A nanobody on a helical bacterial protein, one mutant at a time

Let us start with an arginine. It sits on a helix of our target, a positive charge with tyrosines and leucines for neighbors, and a binder that settles here has to deal with both characters at once. The target is UPF0122 protein GX001_03695 from Acholeplasmataceae bacterium, and the binder is a nanobody, a single antibody domain that reaches out with three loops, CDR1, CDR2 and CDR3. Every structure and every outcome here is computed, not measured: plausible, but untested.

Target sequence: MLRKLEKYNNLFDVYQKLLTEKQSNYFKMYYQKDYSLQEIADYYHVSRNAVYDQLKKTIAKLSDLEEKLKIVFKNEYRWHQYQRYLETKDEKYLKKMIEMEDENGI

Starting nanobody: QVQLVESGGGLVQPGGSLRLSCAASGINIYFNTVGWYRQAPGKQRELVARSINYFTTEYADSVKGRFTISRDNDKSTVYLQMNSLKPEDTAVYYCNIEYWSIELEENVESWGQGTQVTVSS

Predicted structure:
Amino acid sequence: MLRKLEKYNNLFDVYQKLLTEKQSNYFKMYYQKDYSLQEIADYYHVSRNAVYDQLKKTIAKLSDLEEKLKIVFKNEYRWHQYQRYLETKDEKYLKKMIEMEDENGI
Amino acid sequence: QVQLVESGGGLVQPGGSLRLSCAASGINIYFNTVGWYRQAPGKQRELVARSINYFTTEYADSVKGRFTISRDNDKSTVYLQMNSLKPEDTAVYYCNIEYWSIELEENVESWGQGTQVTVSS
Repeated sequence: MLRKLEKYNNLFDVYQKLLTEKQSNYFKMYYQKDYSLQEIADYYHVSRNAVYDQLKKTIAKLSDLEEKLKIVFKNEYRWHQYQRYLETKDEKYLKKMIEMEDENGI
Repeated sequence: QVQLVESGGGLVQPGGSLRLSCAASGINIYFNTVGWYRQAPGKQRELVARSINYFTTEYADSVKGRFTISRDNDKSTVYLQMNSLKPEDTAVYYCNIEYWSIELEENVESWGQGTQVTVSS
């Protein structure tokens, strides 16, 4: 049962070292531990709006990083092509994985 | 503010094809479930196709094999390719996005204004 967008957790897993400690802590409490804005605000002795603003900025930063770097998308794409290869044994799916790596390099 | 604008509807003969587009602004469609619904006169709005993510889609039984939902995340656009159109596909087609509103702390949906598709001789 998904109450909050779980894709943000995938972004966080990849990009969390680029966030401040406050951004990371608020994200974990909100998206991973399912605290409300008010509960986070009470815990840190700040206003609900301060928590809301910080979460919005954090999501915007994670989204901008993924838009530019596409690490999460590339990982999902490679995994999908690999599953297709395992199911079909068709080499074209391995070639699709390799083409993705060559285009962007890592 | 989330806004969705559909285009690509029109009049087409049975057996024909159309491609609908839905341009999204104010939200990143990559992270969200997007879909197409339709409503014929006097009927309830019904699901046509839903893209849960780039790789996972759902289709109404009545359109399977004929319609394909897709997305271009870089252009923030959702498409519905409609092939082998039938008179019963005649309806207003609506784009939809489901997202979590941090401000409201709840799931919400946003809808476009719709685009008319008419399949007739």

Residues are counted straight along each chain, not by an antibody numbering scheme. The arginine is target Arg48. In the starting model, binder Glu105 in CDR3 forms a salt bridge with it, and the backbone of binder Glu103 hydrogen-bonds to it. Between those two contacts and the rest of CDR3, binder Ile102 lies against target Tyr30, Leu37 and Tyr52. In CDR2, binder Phe55 rests on target Glu76, Tyr77 and His80. In CDR1, binder Phe31 covers target Leu5, Lys7, Tyr8, Leu11 and Ser63. Each mutant below is compared with the running best, which at first is this starting design.

1. The first mutant puts threonine in place of Asn53 in CDR2 and glycine in place of Ile102 in CDR3. The pair is predicted to be harmful, and the starting design stays. Asn53 only grazed target Lys7, and Thr53 only grazes Glu76. Ile102 lay on Tyr30, Leu37 and Tyr52, while Gly102 has just a light touch on Lys56, and the whole binder settles in a different pose. Glycine has no side chain to cover a nonpolar patch, which may be part of the reason.

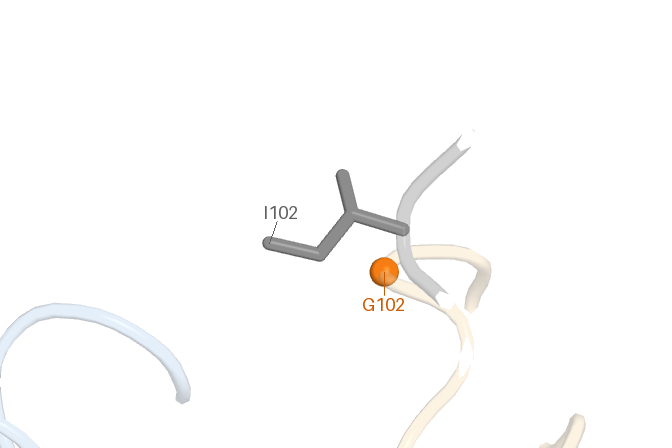
Glycine in place of Ile102, with the old binder laid onto the new pose; the old side chain is gray and the new one orange, target residues are blue in these close-ups, and here none is close enough to be drawn. The close-ups each come from a single predicted structure, whose polar contacts are dashed; the text goes by what most predictions agree on, which may be fewer bonds.

2. Next come three replacements: serine in place of Asn28 and isoleucine in place of Tyr30, both in CDR1, and glutamate in place of Asn107 in CDR3. Together they are predicted to be helpful, and all three are carried forward. Binder Tyr30 gives up its backbone hydrogen bond to Lys7 and its contact with Phe73; Ile30 lies on Glu67 instead. Ser28 and Glu107 make only light contacts. Nearby, binder Tyr54 gains a hydrogen bond to Glu66 and a contact with Val72, perhaps because the smaller Ile30 leaves it more room. No single replacement can claim the gain.

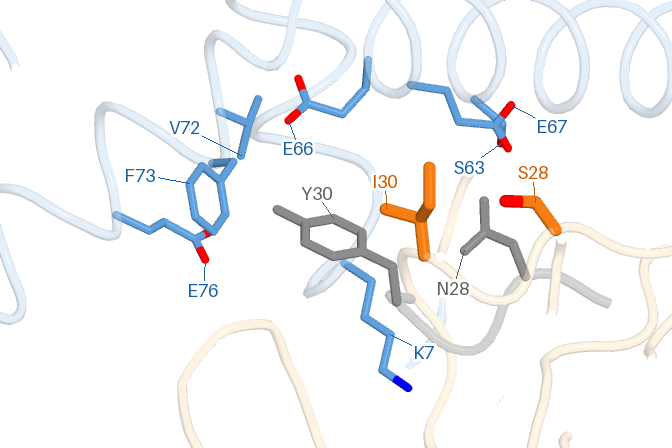
Isoleucine in place of Tyr30 and serine in place of Asn28, with target Lys7, Ser63, Glu66, Glu67, Val72, Phe73 and Glu76.

3. This mutant works along CDR3: tyrosine in place of Ile102, phenylalanine in place of Glu103 and glycine in place of Glu107. It scores below the running best and is dropped. Tyr102 still covers target Tyr30, Tyr52 and Leu55, and even adds a hydrogen bond to Tyr31, but it no longer reaches Leu37. Phe103 keeps the backbone bond to Arg48 and loses the contact with Tyr52. Gly107 trades a light touch on Arg3 for one on Met1 and Leu2. With contacts both won and lost, the model does not say clearly why the sum is worse.

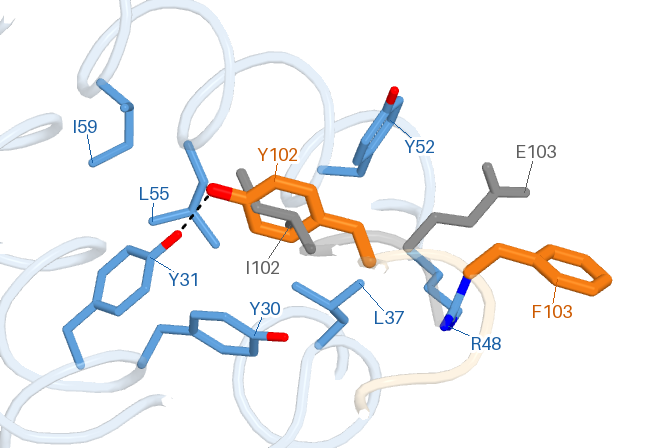
Tyrosine in place of Ile102 and phenylalanine in place of Glu103, with target Tyr30, Tyr31, Leu37, Arg48, Tyr52, Leu55 and Ile59.

4. Now two quiet-looking replacements: methionine in place of Ile52 in CDR2 and valine in place of Ile102. The prediction is harmful again, so neither is kept. Ile52 had only a faint contact with Lys7, and Met52 has none. Val102 stays on target Tyr30, Leu37 and Tyr52 but loses Leu55, along with the backbone hydrogen bond to Tyr30. Valine is one carbon smaller than isoleucine, so it probably fills this nonpolar patch less completely.

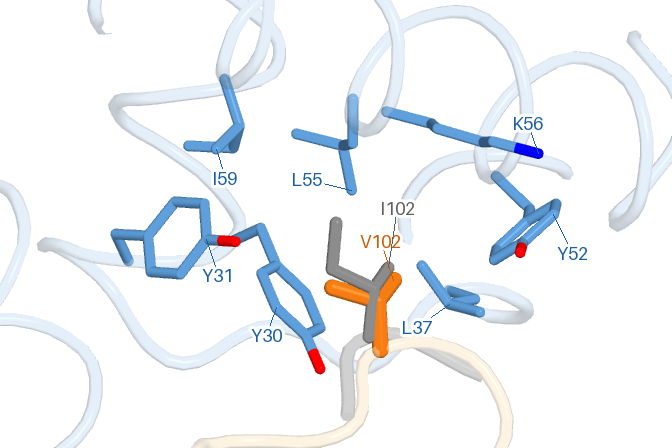
Valine in place of Ile102, with target Tyr30, Tyr31, Leu37, Tyr52, Leu55, Lys56 and Ile59.

5. Here serine goes in twice, in place of Tyr54 in CDR2 and in place of Glu107 in CDR3. This mutant also scores below the running best, which is unchanged. Tyr54 had a hydrogen bond to Glu66 and lay against Val72 and Phe73; Ser54 holds on to Phe73 alone. Ser107 finds a contact with Met1 in exchange for a light one with Arg3. The likelier cost is at position 54, where a small side chain replaces a broad aromatic one, though the two changes are not separated.

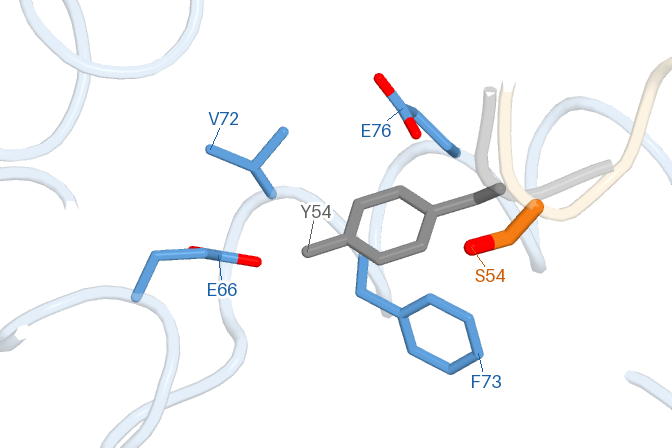
Serine in place of Tyr54, with target Glu66, Val72, Phe73 and Glu76.

6. Three neighbors in CDR3 change together: glutamine in place of Ile102, methionine in place of Glu103 and leucine in place of Glu105. The mutant is predicted to be very harmful, and it is set aside. The model can no longer place the binder reliably, so there are no new contacts to read. What was at stake is clear enough: Ile102 on its nonpolar patch, and Glu105 in its salt bridge with Arg48. A polar side chain goes to the first and an uncharged one to the second, which plausibly hurts both.

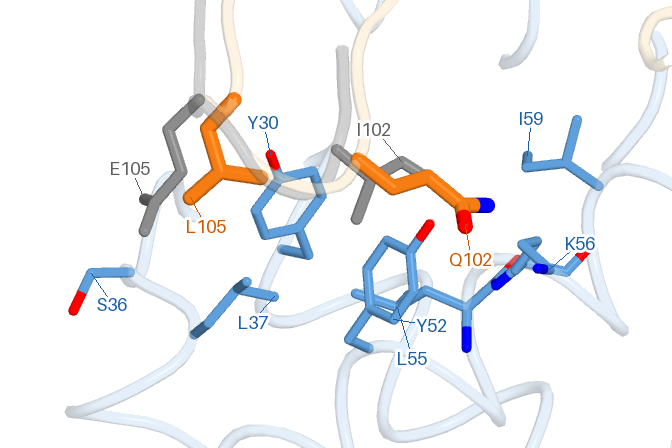
Glutamine in place of Ile102 and leucine in place of Glu105, laid onto the earlier design's pose, with target Tyr30, Ser36, Leu37, Tyr52, Leu55, Lys56 and Ile59.

7. Back to CDR1, with glycine in place of Phe31 and methionine in place of Val34. This mutant scores above the running best and takes its place, carrying both replacements forward. On paper Phe31 looked busy, resting on Tyr8, Leu11, Ser63 and Glu66. Gly31 offers only a backbone hydrogen bond to Lys7, but binder Ile30 now spreads over Leu11, Ser63 and Glu66. Losing the bulky ring may make room for that. Residue 34 touches no target residue before or after, so its share remains unknown.

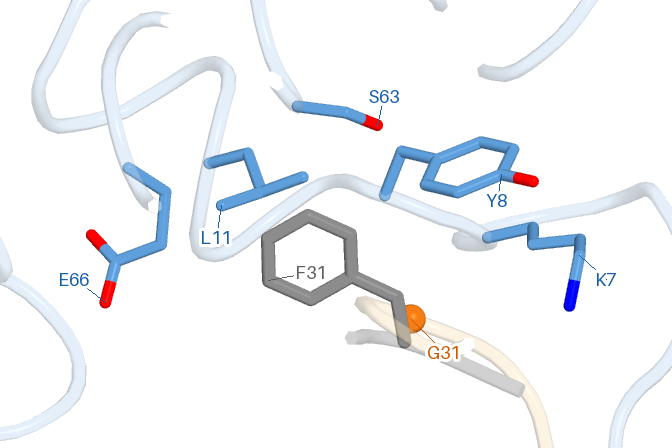
Glycine in place of Phe31, with target Lys7, Tyr8, Leu11, Ser63 and Glu66.

8. Leucine in place of Ile102 and alanine in place of Glu103 make up this CDR3 mutant. The pair is predicted to be harmless, level with the running best, and is not adopted. Leu102 keeps target Tyr30, Tyr52 and Leu55 and swaps Leu37 for Lys56. Ala103 has only slight contact with Arg48 and Tyr52, where Glu103 lay firmly on Tyr52. Leucine matches isoleucine in size and nonpolar character, which fits the even result.

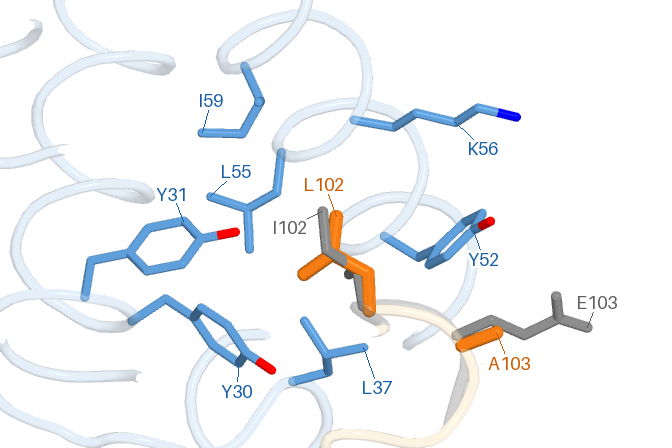
Leucine in place of Ile102 and alanine in place of Glu103, with target Tyr30, Tyr31, Leu37, Tyr52, Leu55, Lys56 and Ile59.

9. This one combines asparagine in place of Ser28, alanine in place of Gly31 and, once more, leucine in place of Ile102. Again the score is about even, and the running best stands. Asn28 gains a hydrogen bond to Glu67 and a contact with Ser63. Ala31 gives up the backbone bond to Lys7 and touches Tyr8, while binder Ile30 loses Ser63. Leu102 makes the same exchange of Leu37 for Lys56. Small gains and losses may simply cancel.

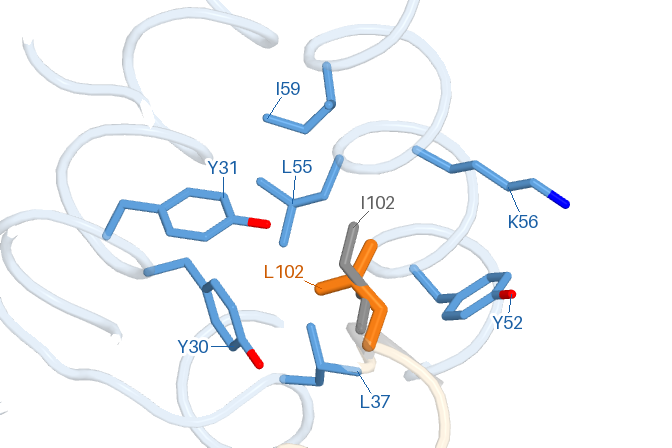
Leucine in place of Ile102, with target Tyr30, Tyr31, Leu37, Tyr52, Leu55, Lys56 and Ile59.

10. One replacement falls in each loop: histidine in place of Ser28, tyrosine in place of Phe55 and arginine in place of Ser101. The mutant scores far below the running best and is rejected. No trustworthy placement comes out of the model. Ser28 and Ser101 had only light contacts, whereas Phe55 rested on Phe73, Glu76, Tyr77 and His80. Tyrosine's added polar group may suit that spot poorly, but three changes at once leave the blame open.

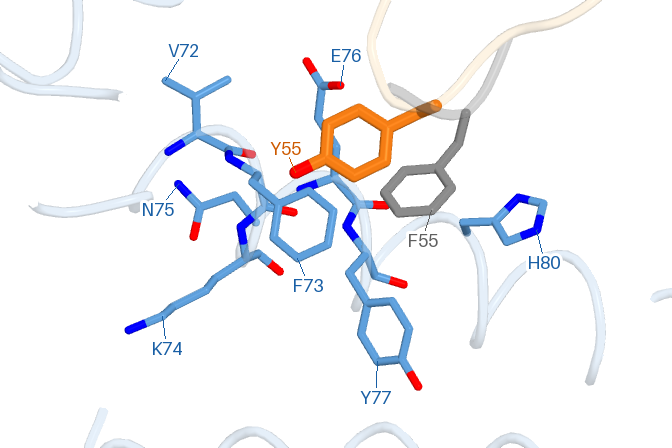
Tyrosine in place of Phe55, laid onto the earlier design's pose, with target Val72, Phe73, Lys74, Asn75, Glu76, Tyr77 and His80.

11. All in CDR3 this time: aspartate in place of Ser101, leucine in place of Ile102 and alanine in place of Val108. Together they are predicted to be helpful, and all three join the running best. Leu102 sits on target Tyr30, Tyr52, Leu55 and Lys56, and binder Glu105 gains Tyr30 while losing Ser36. Asp101 has no steady contact, and residue 108 has none before or after. Leucine at 102 came out level in two other combinations, so it may not be the whole story; the contacts do not show what is.

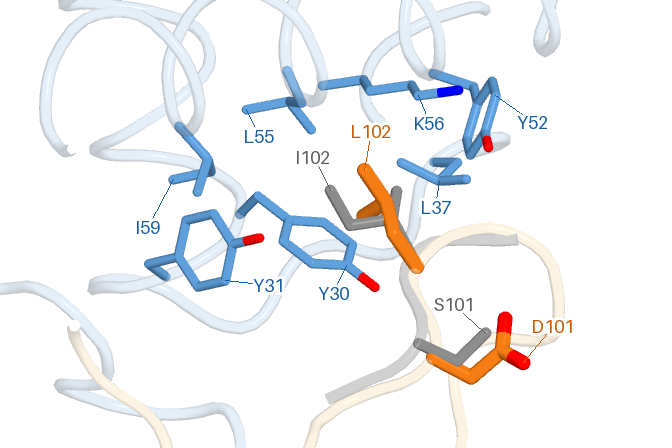
Leucine in place of Ile102 and aspartate in place of Ser101, with target Tyr30, Tyr31, Leu37, Tyr52, Leu55, Lys56 and Ile59.

12. Two CDR2 replacements, isoleucine in place of Tyr54 and tyrosine in place of Phe55, arrive with proline in place of Glu98 in CDR3. The prediction is strongly harmful, and nothing is kept. The binder's placement becomes unreliable. Before the change, Tyr54 hydrogen-bonded to Glu66, Phe55 covered its patch around Tyr77, and Glu98 formed a salt bridge with Arg3. Proline carries no charge to answer that arginine, and isoleucine has no polar group for Glu66; either loss could matter.

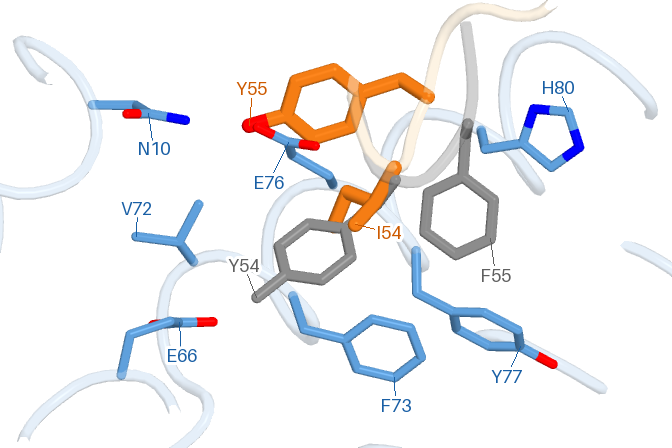
Tyrosine in place of Phe55 and isoleucine in place of Tyr54, laid onto the earlier design's pose, with target Asn10, Glu66, Val72, Phe73, Glu76, Tyr77 and His80.

13. The next mutant has isoleucine in place of Asn32 in CDR1, glutamine in place of Arg50 in CDR2 and tyrosine in place of Trp100 in CDR3. It scores far below the running best, which is retained. Asn32 had a hydrogen bond to Lys7, and nonpolar Ile32 merely brushes Lys7 and Tyr8. Trp100 lay across Lys4 and Lys7; the smaller Tyr100 loses both, though it keeps a hydrogen bond to target Tyr30 and now rests on it. Residue 50 has no steady contact either way. These losses point in the right direction, but hardly account for so large a drop.

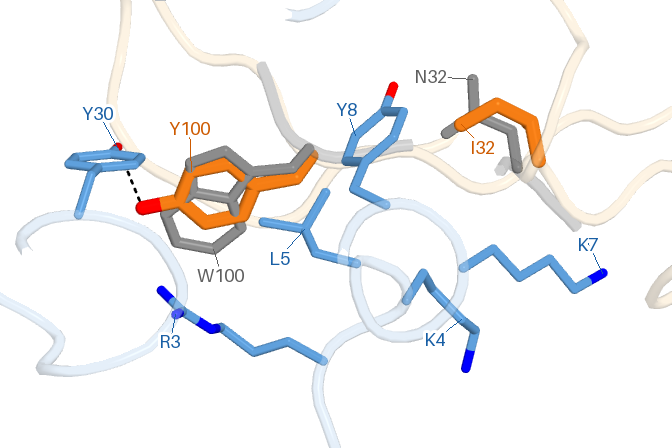
Tyrosine in place of Trp100 and isoleucine in place of Asn32, with target Arg3, Lys4, Leu5, Lys7, Tyr8 and Tyr30.

14. Consider glutamate in place of Tyr54, tyrosine in place of Phe55 and aspartate in place of Glu105. This mutant is predicted to be very harmful and goes no further. Once more the pose cannot be trusted. Glu54 would bring a negative charge to target Glu66, where like charges repel. Asp105 keeps the charge that pairs with Arg48 but is one carbon shorter. Which of the three does most of the damage is not resolved.

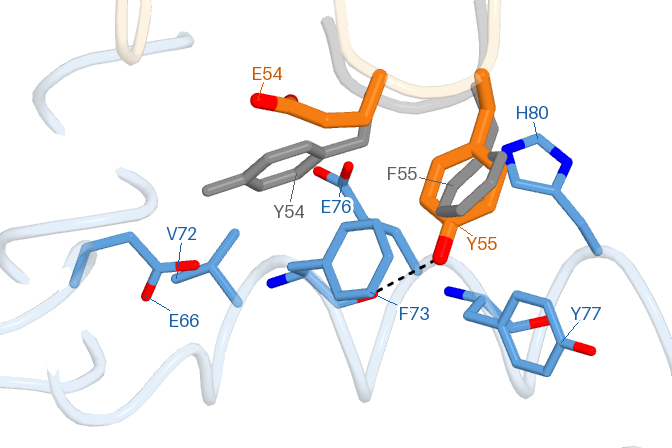
Tyrosine in place of Phe55 and glutamate in place of Tyr54, with target Glu66, Val72, Phe73, Glu76, Tyr77 and His80.

15. Glycine in place of Ser28 is joined by tyrosine in place of Trp100 and isoleucine in place of Glu105. The score falls far below the running best, so the design is unchanged. The model loses a dependable pose here too. Ser28 had little contact to lose. Glu105 had much more: its salt bridge with Arg48, and hydrogen bonds to target Tyr30 and to the backbone of Leu37. Isoleucine, uncharged and nonpolar, can replace none of these, a likely contributor.

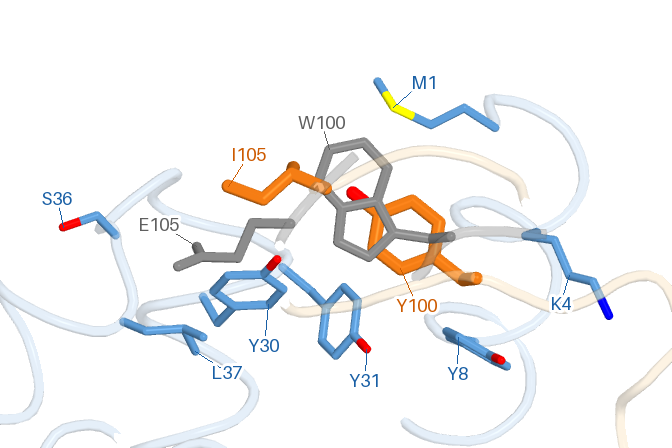
Tyrosine in place of Trp100 and isoleucine in place of Glu105, with target Met1, Lys4, Tyr8, Tyr30, Tyr31, Ser36 and Leu37.

16. Aspartate in place of Ser28, tyrosine in place of Gly31 and glutamine in place of Leu102 form this mutant. It is predicted to be very harmful, and none of it is carried on. No reliable placement survives. Leu102 had covered target Tyr30, Tyr52, Leu55 and Lys56, and polar glutamine is an unlikely substitute there. Tyr31 also restores bulk where glycine sat, and Asp28 brings a negative charge toward Glu67. The three effects cannot be told apart.

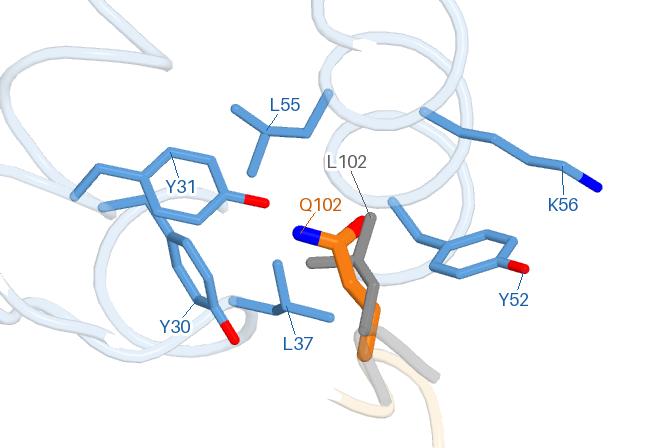
Glutamine in place of Leu102, laid onto the earlier design's pose, with target Tyr30, Tyr31, Leu37, Tyr52, Leu55 and Lys56.

17. The last mutant has asparagine in place of Ser28 and aspartate in place of Glu107. It is predicted to be harmless, about level, and the running best stays as it is. Asn28 picks up a hydrogen bond to Glu67. Asp107 still lies on Arg3 but no longer forms the salt bridge that Glu107 made, perhaps because its side chain is shorter. One gain and one loss may balance.

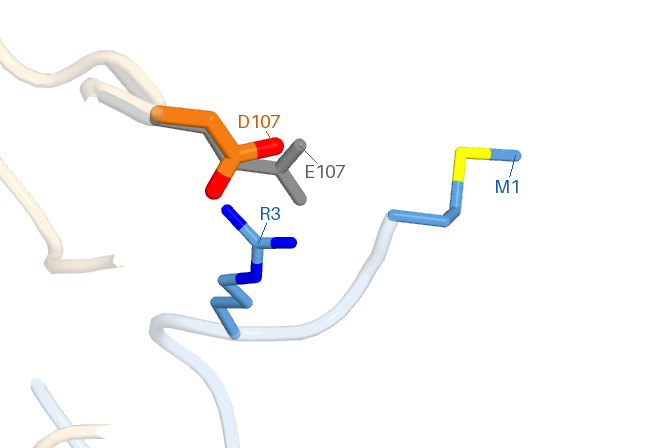
Aspartate in place of Glu107, with target Met1 and Arg3.

The overall best is therefore the design from mutant 11. It carries eight replacements relative to the start: Ser28, Ile30, Gly31, Met34, Asp101, Leu102, Glu107 and Ala108. It is predicted to be far better than the starting design, with a confidently modelled interface.

Final nanobody: QVQLVESGGGLVQPGGSLRLSCAASGISIIGNTMGWYRQAPGKQRELVARSINYFTTEYADSVKGRFTISRDNDKSTVYLQMNSLKPEDTAVYYCNIEYWDLELEEEAESWGQGTQVTVSS

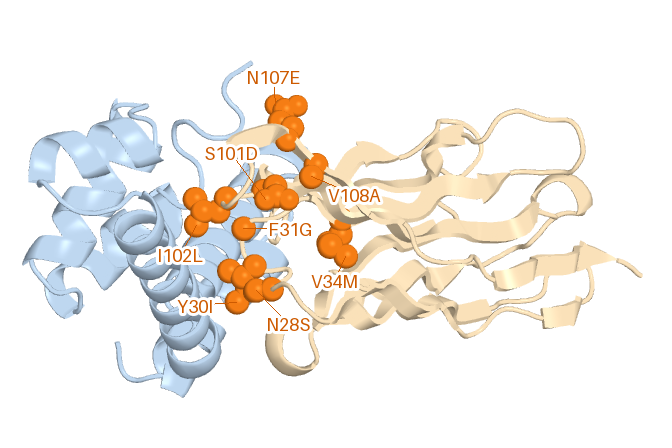
The whole final complex, with the target pale blue, the binder pale orange, and the side chains that differ from the start shown as orange spheres.

What does this target want from a binder? Around Arg48, the predictions favor glutamate at binder position 105; leucine, isoleucine and even aspartate there all appear in strongly harmful mutants, though always in company. Next to it, position 102 wants a nonpolar side chain of full size. Leucine and isoleucine serve, while glycine, valine, tyrosine and especially glutamine belong to mutants that fall behind. Position 103 looks more tolerant, since alanine came out level alongside Leu102.

In CDR2, the predictions favor tyrosine at 54, which pairs an aromatic ring with a polar group beside Glu66, Val72 and Phe73. Serine, isoleucine and glutamate all accompany losses. Phenylalanine at 55 is the choice to keep: tyrosine there appears in three strongly harmful mutants, but never alone.

In CDR1, isoleucine at 30 works beside a small residue at 31, where glycine or alanine is tolerated and bulk looks risky. Position 28 is lenient between serine and asparagine. Asn32 is best left to its hydrogen bond with Lys7, and Trp100 to its place over Lys4 and Lys7, though each was tested only in combination.

At the target's positively charged start, acids suit Arg3: glutamate at 98, and glutamate or aspartate at 107. The acids to avoid are new ones facing Glu66 and Glu67. In short, the predictions favor negative charge for the arginines, snug nonpolar and aromatic side chains for the patches between, and little bulk at position 31.